A tryptophan, followed directly by an arginine, sits in a loop at one side of the binding site on this target, a GIY-YIG nuclease family protein from Boletales. The rest of the site combines further loops with strands bearing aromatic and charged side chains. The binder is a nanobody. Every complex described here is a model, and every outcome is a prediction drawn from such models rather than a measurement.

Target sequence: MSSPVPYATALTPVQVPLGHFPIEVVQFWRGERAPGQPFPPHWAIFVRTAGSLGNYYHVLGNVDTFRVAIERNFQQTNGGAWRGTHTVGYVAPHHLAALESALYHVPVVRYDPSWNTQRWVHEAIRTLRSLNFFIHPEVTTARLQTQMACLLEAWENGEI

Starting nanobody: QVQLQESGGGLEQAGDSLRLSCAASGLNVDDYNMGWFRQAPGKEREFVAYISAILGRTYYTNSVKGRFTISRDNAKNTVYLQMNSLKPEDTAVYYCARDRGNMESTSAEDYDYWGQGTQVTVSS

Computed backbone of the complex, before any changes:
Amino acid sequence: MSSPVPYATALTPVQVPLGHFPIEVVQFWRGERAPGQPFPPHWAIFVRTAGSLGNYYHVLGNVDTFRVAIERNFQQTNGGAWRGTHTVGYVAPHHLAALESALYHVPVVRYDPSWNTQRWVHEAIRTLRSLNFFIHPEVTTARLQTQMACLLEAWENGEI
Amino acid sequence: QVQLQESGGGLEQAGDSLRLSCAASGLNVDDYNMGWFRQAPGKEREFVAYISAILGRTYYTNSVKGRFTISRDNAKNTVYLQMNSLKPEDTAVYYCARDRGNMESTSAEDYDYWGQGTQVTVSS
């Protein structure tokens, strides 16, 4: 039995075993290229370690300066630039260090205006799956992209 | 329309503290990287600090690190610059600005809205 959400979805959140940390994709408003022309949202991976507390893994900067960043022990809030969160998998606490090392080494691409932090997250998820971290099989590139778009629309409509 | 209004400037003695405010209308300060710049007489406008939309990360030019703190108050839609241990070299007009593209930029050309500025004068 499930409770319907008040907005469209393309994926359901992963059920996380007791004692495991959820792996989430979180998106943020990224500003505009020009008035009325928003950039695609910024994506990050968040590993939730306790309540709202966890670690962010993402690419910061711009087309000239992109770099991987690890932000430890942050509270995830639904205020400010936040535009939705989706749980894609999970990790045992003992394996967190290995997950962090894997994410730190996912390549960034500079000087390519078609590359962005969403492409980094897709490659990061592919890397984690290839290293046998649990990512739900239904989390494909296309479905995740659609799910995050649904969340953005839900945020814009005041549903989340 | 977007407006940024700085306030809080004044005359201070070296070693004193001062807090600048930048009240925004027409935008939510949490949605954009917001920066402070300053311009001393006869000099080009220089970057001081920014606070990012994403996770509230902060960055400071080297000459102010450890002395200045940028922050924001979402409820008041206002960005602050707390300036401690003021030096005569901090004398300048201080400007608040919005980074439209959230570029993590220290370059004034990446900022699209500017306040009118507030004067800070520090005597020795």

Residues are numbered sequentially along each chain, not by an antibody scheme. At the start, the binder's CDR1 loop lies against target Trp29 and Gly80, CDR2 covers the strands, and CDR3 reaches target Arg30, Asn62 and Arg67. Each round makes one or two swaps in the binder, always starting from the best design so far.

The first round tries Leu55→Ile in CDR2, where the leucine rests against target Tyr56, Glu71 and Phe74. The result is inferior by the score. Isoleucine keeps those partners, but binder Arg57 leaves target Leu60 and binder Glu104 loses its salt bridge to target Arg67. Branching closer to the backbone may alter how the binder sits.

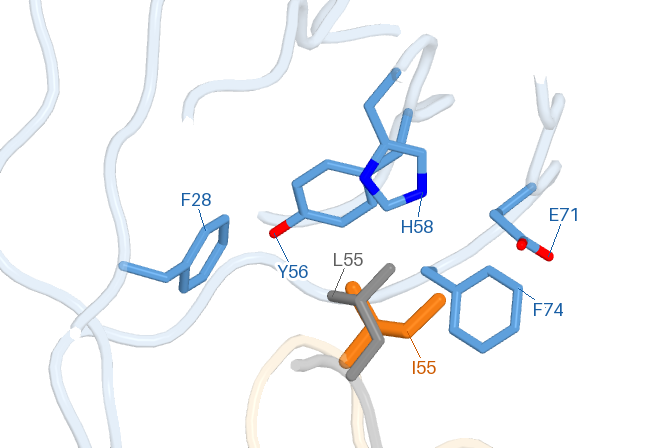
Leu55→Ile near target Tyr56, Glu71 and Phe74, with the old side chain gray, the new one orange and target residues blue. Throughout, dashed lines are the polar contacts of just the one model drawn; the text goes by what most predictions agree on, which may be fewer bonds.

Round two pairs Asp30→Glu with Ile54→Leu. The aspartate lies against target Gly80, the isoleucine against target Phe28 and His42. Together the swaps are predicted to destabilize the complex greatly. Glu30 still meets Gly80, while Leu54 trades His42 for His58, and binder Asp31 comes off target Trp29. Even conservative swaps can rearrange packing, though neither can be blamed alone.

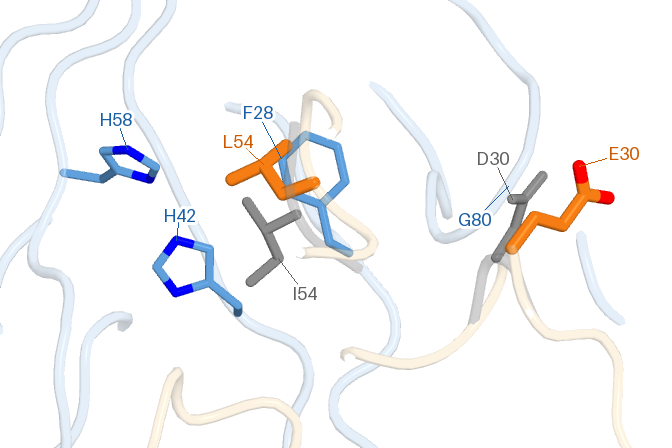
Ile54→Leu and Asp30→Glu, with target Phe28, His42, His58 and Gly80.

Next comes Arg57→Trp. The arginine touches target Leu60 and forms a salt bridge with target Glu71, while lying near the like charge of target Arg67. This design is inferior by the score. Tryptophan keeps the Leu60 contact but cannot pair with Glu71, and binder Asp31 again leaves target Trp29. The salt bridge is probably worth more than relief from the repulsion.

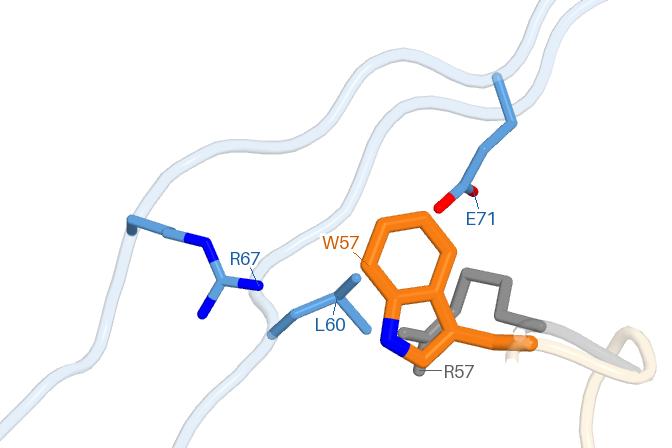
Arg57→Trp among target Leu60, Arg67 and Glu71.

In round four, Arg100→Tyr replaces a CDR3 residue that only grazes target Gly31, Glu32 and Arg33. The swap is predicted to destabilize the complex. Tyrosine makes equally faint contact, with target Arg33 and Phe39, so the contacts explain little. Losing a positive charge near Glu32 may contribute.

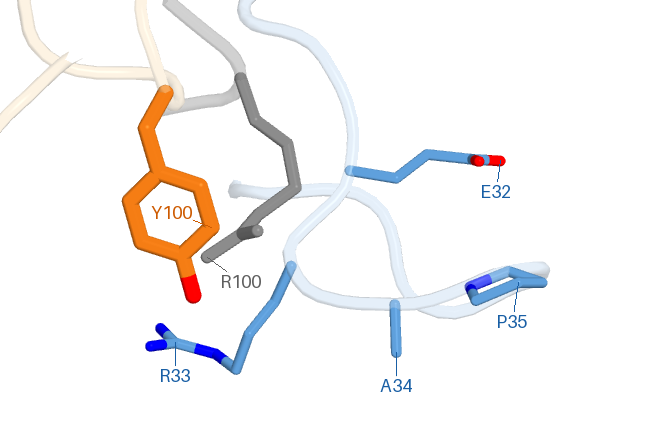
Arg100→Tyr beside target Glu32, Arg33, Ala34 and Pro35.

Round five makes Asn102→Thr, at a residue resting against target Arg30. By the score, little changes, and the asparagine stays. Threonine holds no lasting contact with the target, while binder Met103 picks up target Thr117. The asparagine's contact seems to be minor or readily compensated.

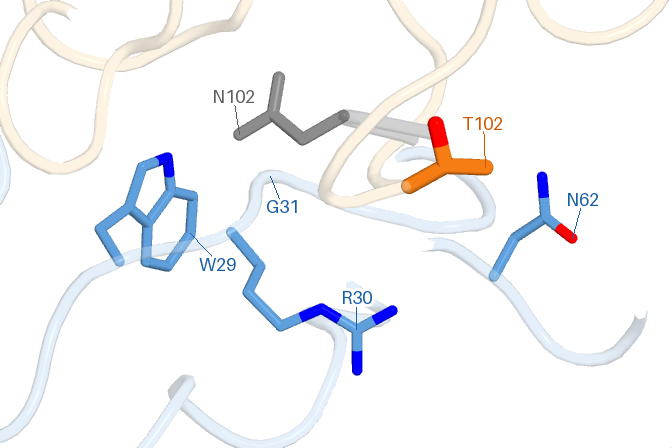
Asn102→Thr near target Trp29, Arg30, Gly31 and Asn62.

Glu104→Ser, in round six, replaces the binder's salt-bridge partner for target Arg67. The complex is predicted to be less stable. Serine, short and uncharged, makes no persistent contact, and the missing charge pair is the likely cost.

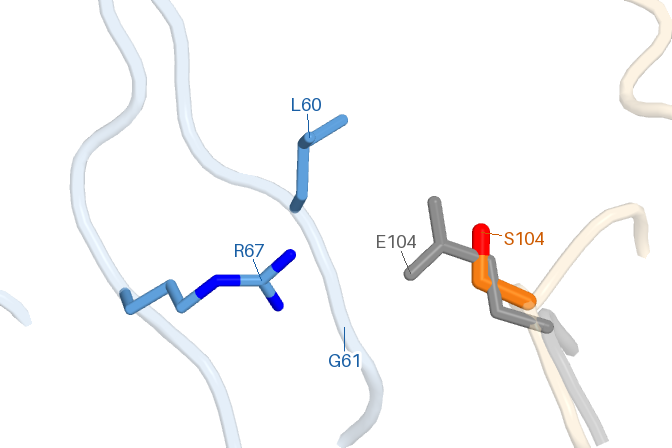
Glu104→Ser with target Leu60, Gly61 and Arg67.

Round seven tries Gly101→Leu, where the glycine just brushes target Arg30 and Phe39. The design is far inferior by the score, and the model cannot place the binder reliably. With no contacts to read, the cause is uncertain, though a branched nonpolar group may suit this partly charged spot poorly.

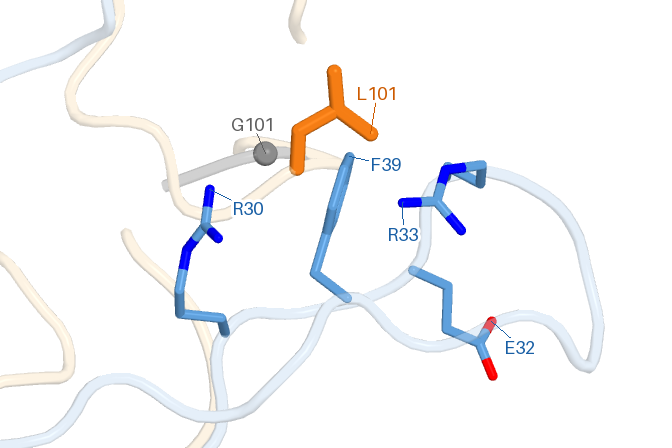
Gly101→Leu near target Arg30, Glu32, Arg33 and Phe39.

Asp30→His and Glu104→Gln come together in round eight, at the residues that meet target Gly80 and Arg67, respectively. A large destabilization is predicted, and again no dependable binding arrangement emerges. Glutamine has glutamate's length without its charge, so the result fits a need for an acid at 104, but the histidine may share the blame.

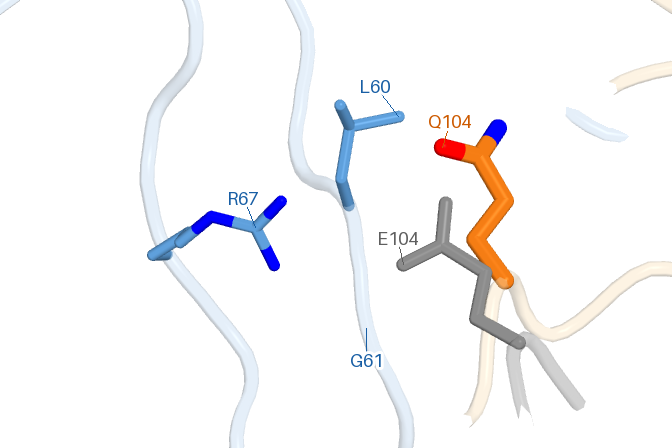
Glu104→Gln with target Leu60, Gly61 and Arg67.

Round nine, Asn102→Gln, lengthens the side chain that lies against target Arg30. The two designs are about level by the score, and the swap is not kept. Glutamine only skims target Asn62, while binder Glu104 gains contact with target Leu60. As with threonine, the position appears tolerant of another polar residue.

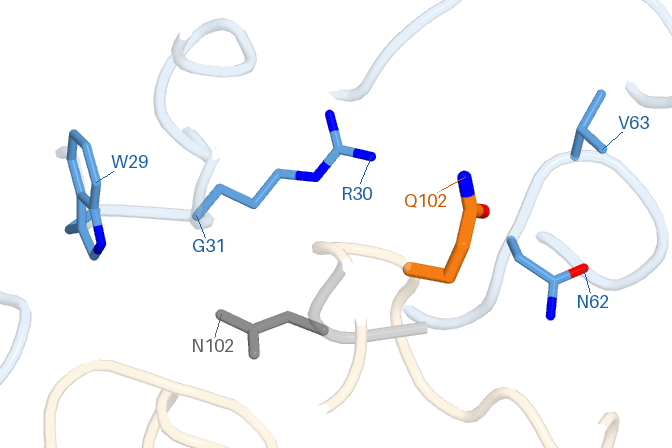
Asn102→Gln near target Trp29, Arg30 and Asn62.

In round ten, Asp31→Thr replaces a CDR1 residue that touches target Trp29 and forms a salt bridge with target Arg83. The swap is predicted to stabilize the complex, and this becomes the best design so far. Threonine keeps the Trp29 contact and gives up the salt bridge. A neutral side chain with a methyl group plausibly suits the indole ring better than a carboxylate, which is costly to strip of water.

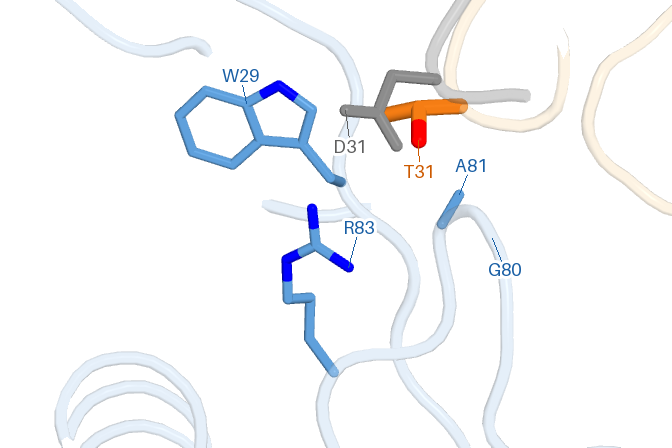
Asp31→Thr with target Trp29, Gly80, Ala81 and Arg83.

Round eleven combines Tyr32→Leu and Met103→Tyr. In the design carrying Thr31, Tyr32 hydrogen-bonds to target Trp29 and rests against both it and target Gly31, while Met103 touches target His42. The pair is inferior by the score. Leu32 only grazes the Trp29 loop, Tyr103 only grazes target Arg30, Phe39 and Asn62, and binder Thr31 slides from Trp29 to Gly80. A looser hold on the tryptophan is a plausible cause, but the swaps cannot be separated.

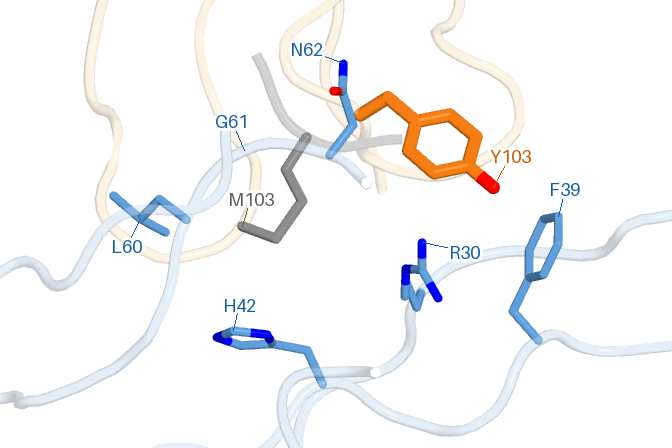
Met103→Tyr among target Arg30, Phe39, His42 and Asn62.

Arg57→Lys and Tyr59→Arg follow in round twelve. Arg57 touches target Leu60 and pairs with Glu71, whereas Tyr59 has no regular partner. Predicted stability is essentially unchanged, and neither swap is kept. Lysine preserves the salt bridge and reaches target Phe74, but Arg59 brings positive charge near target Arg67, which loses its bridge to binder Glu104. New CDR3 hydrogen bonds to the backbone of target Trp29 and Glu32 may offset that loss.

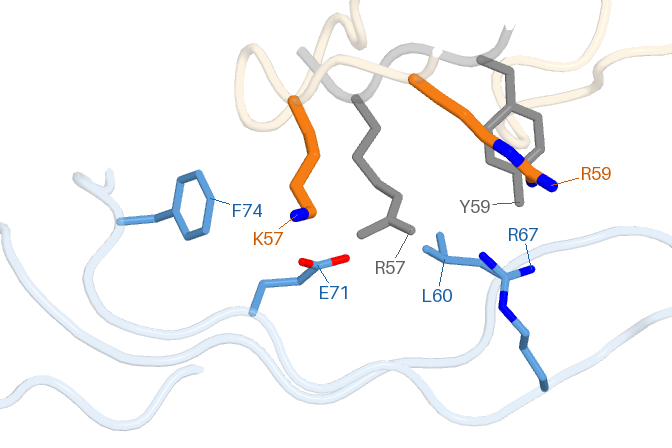
Arg57→Lys and Tyr59→Arg, with target Leu60, Arg67, Glu71 and Phe74.

Round thirteen tries Gly101→Glu, where the glycine's backbone now hydrogen-bonds to target Arg30. The score is much the same, so glycine remains. Glutamate forms a salt bridge with Arg30 and touches target Phe39, while binder Met103 moves from target His42 to Arg30. There is evidently room for a side chain, so size alone is unlikely to explain the leucine result. Here a complementary charge may just repay the cost of replacing glycine.

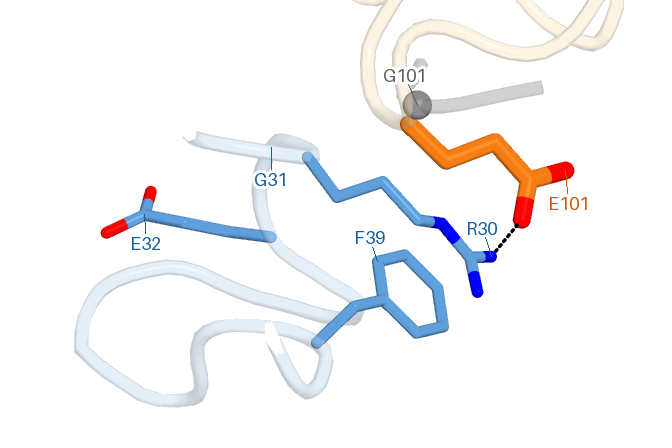
Gly101→Glu with target Arg30, Gly31, Glu32 and Phe39.

Met103→Phe, in round fourteen, replaces the methionine lying against target His42. The new design is superior by the score and is carried forward. Phenylalanine settles against target Arg30, Phe39 and Asn62, and its backbone hydrogen-bonds to Asn62. Binder Arg100 gains contacts with target Glu32 and Arg33, although Gly101 loses its hydrogen bond. The rigid ring probably fills this space better than methionine. Tyrosine sat only loosely here, perhaps because of its hydroxyl or the accompanying swap at 32.

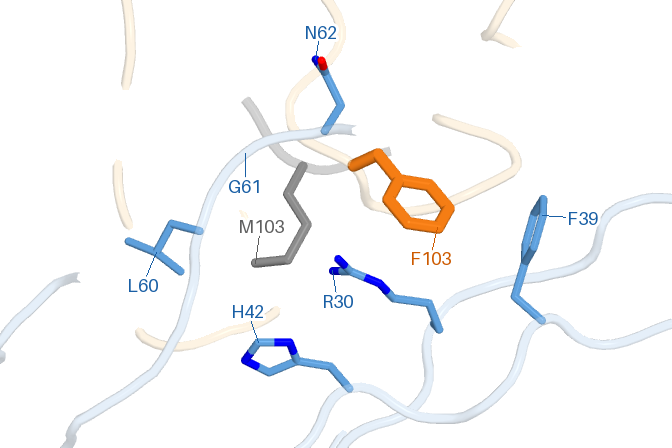
Met103→Phe among target Arg30, Phe39, His42 and Asn62.

Round fifteen joins Tyr32→Ala with Arg57→Lys. The tyrosine lies against target Trp29 and hydrogen-bonds to it, and the arginine pairs with target Glu71. These swaps are predicted to destabilize the complex severely. Lysine keeps the salt bridge, but alanine loses hold of the target and the binder shifts, pulling its Asp30 from target Gly80 and its Arg100 from target Glu32. Since lysine was tolerated in round twelve, removal of the tyrosine ring is the likelier cause.

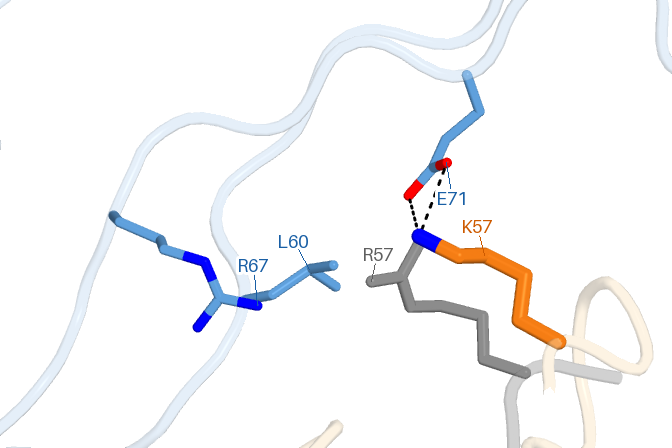
Arg57→Lys with target Leu60, Arg67 and Glu71.

Round sixteen repeats Glu104→Ser, now alongside Thr31 and Phe103. Here the glutamate touches target Gly61 and hydrogen-bonds to its backbone, besides pairing with target Arg67. Once more the serine design is inferior by the score. Serine keeps none of these contacts, and hydrogen bonds from binder Arg100 to target Glu32 and from binder Asn102 to target Arg30 lapse, though Asn102 gains one to Trp29. The glutamate appears to help anchor CDR3.

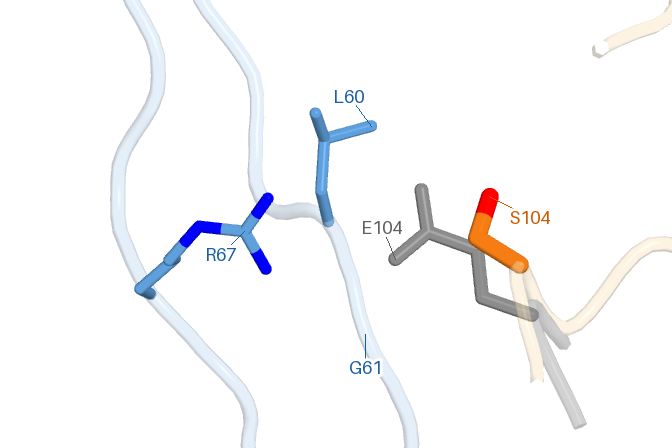
Glu104→Ser near target Leu60, Gly61 and Arg67.

In round seventeen, Arg57→Lys is paired with Asp99→Ala. Arg57 touches target Leu60 and bridges to Glu71 close to Arg67, while Asp99 has no steady partner on the target. The combination is predicted to stabilize the complex and becomes the best design so far. Lysine retains the bridge without lying so near Arg67. Ala99 makes no lasting contact either, yet binder Asn102 gains hydrogen bonds to the backbone of target Trp29 and Arg30, and binder Glu104 gains a backbone bond with target Gly61. Reduced repulsion, a better-settled CDR3 or both could account for the gain.

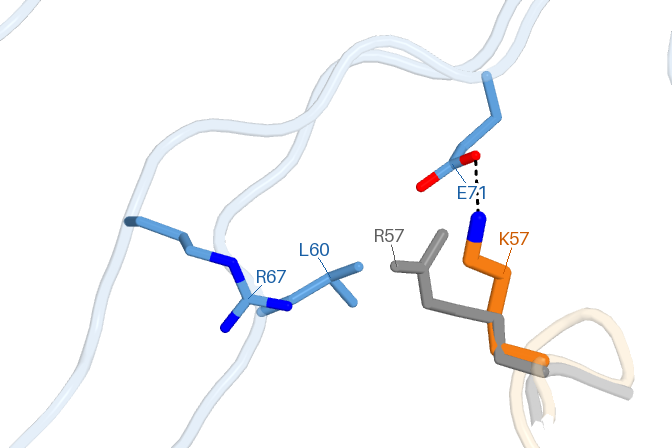
Arg57→Lys beside target Leu60, Arg67 and Glu71.

Round eighteen tries Leu55→His with Arg100→Ile. The leucine rests against target Tyr56, His58 and Glu71, while the arginine touches target Arg33 and shares a backbone hydrogen bond with target Glu32. By the score, the result is inferior. Histidine hydrogen-bonds to Glu71 and trades His58 for Phe74, and binder Lys57 lies less snugly against Glu71. Isoleucine touches target Phe39 but loses both of the arginine's contacts. Either swap could be responsible, as each position has already fared poorly with another replacement.

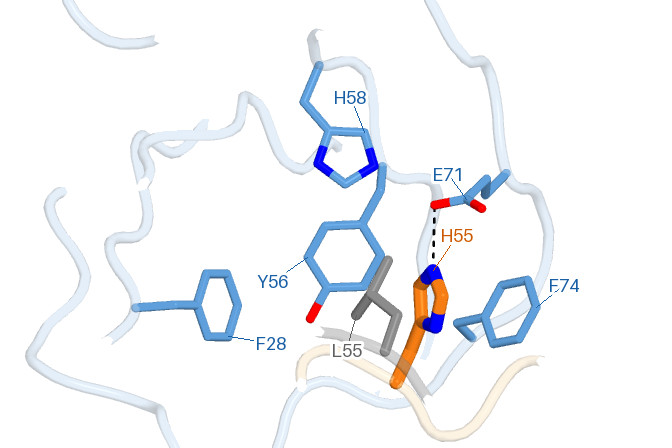
Leu55→His among target Tyr56, His58, Glu71 and Phe74.

The best design overall is that of round seventeen, carrying Asp31→Thr, Arg57→Lys, Asp99→Ala and Met103→Phe. It is far superior to the start by the score, and its interface is modeled with confidence.

Final nanobody: QVQLQESGGGLEQAGDSLRLSCAASGLNVDTYNMGWFRQAPGKEREFVAYISAILGKTYYTNSVKGRFTISRDNAKNTVYLQMNSLKPEDTAVYYCARARGNFESTSAEDYDYWGQGTQVTVSS

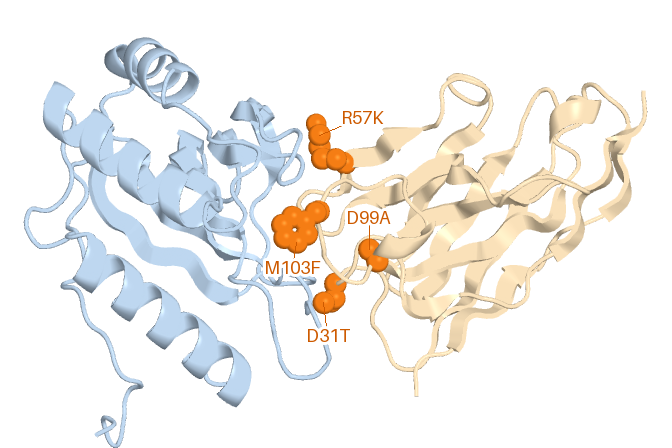
The whole final complex, with the target pale blue, the binder pale orange and the side chains that differ from the start as orange spheres.

The predictions favor a binder that holds target Trp29 with a small neutral threonine at 31 and a tyrosine at 32, and fits a phenylalanine at 103 among target Arg30, Phe39 and Asn62. Over the strands they favor nonpolar side chains of particular shape, Ile54 against target Phe28 and His42 and Leu55 against target Tyr56 and His58. Two charge pairs appear valuable: a positive residue at 57 for target Glu71, and a glutamate at 104 for target Arg67. Lysine at 57 is favored together with alanine at 99. Arg100 and Asp30 are best retained, although the evidence for Asp30 comes only from paired swaps. Position 102 accepts the polar alternatives tried, and 101 accepts glycine or glutamate.

The models argue against leucine at 101, against shrinking Tyr32, and against neutralizing position 57, 100 or 104. They also suggest that salt bridges be judged individually, since giving up the one to target Arg83 accompanies a predicted gain, and adding one to target Arg30 brings no clear benefit.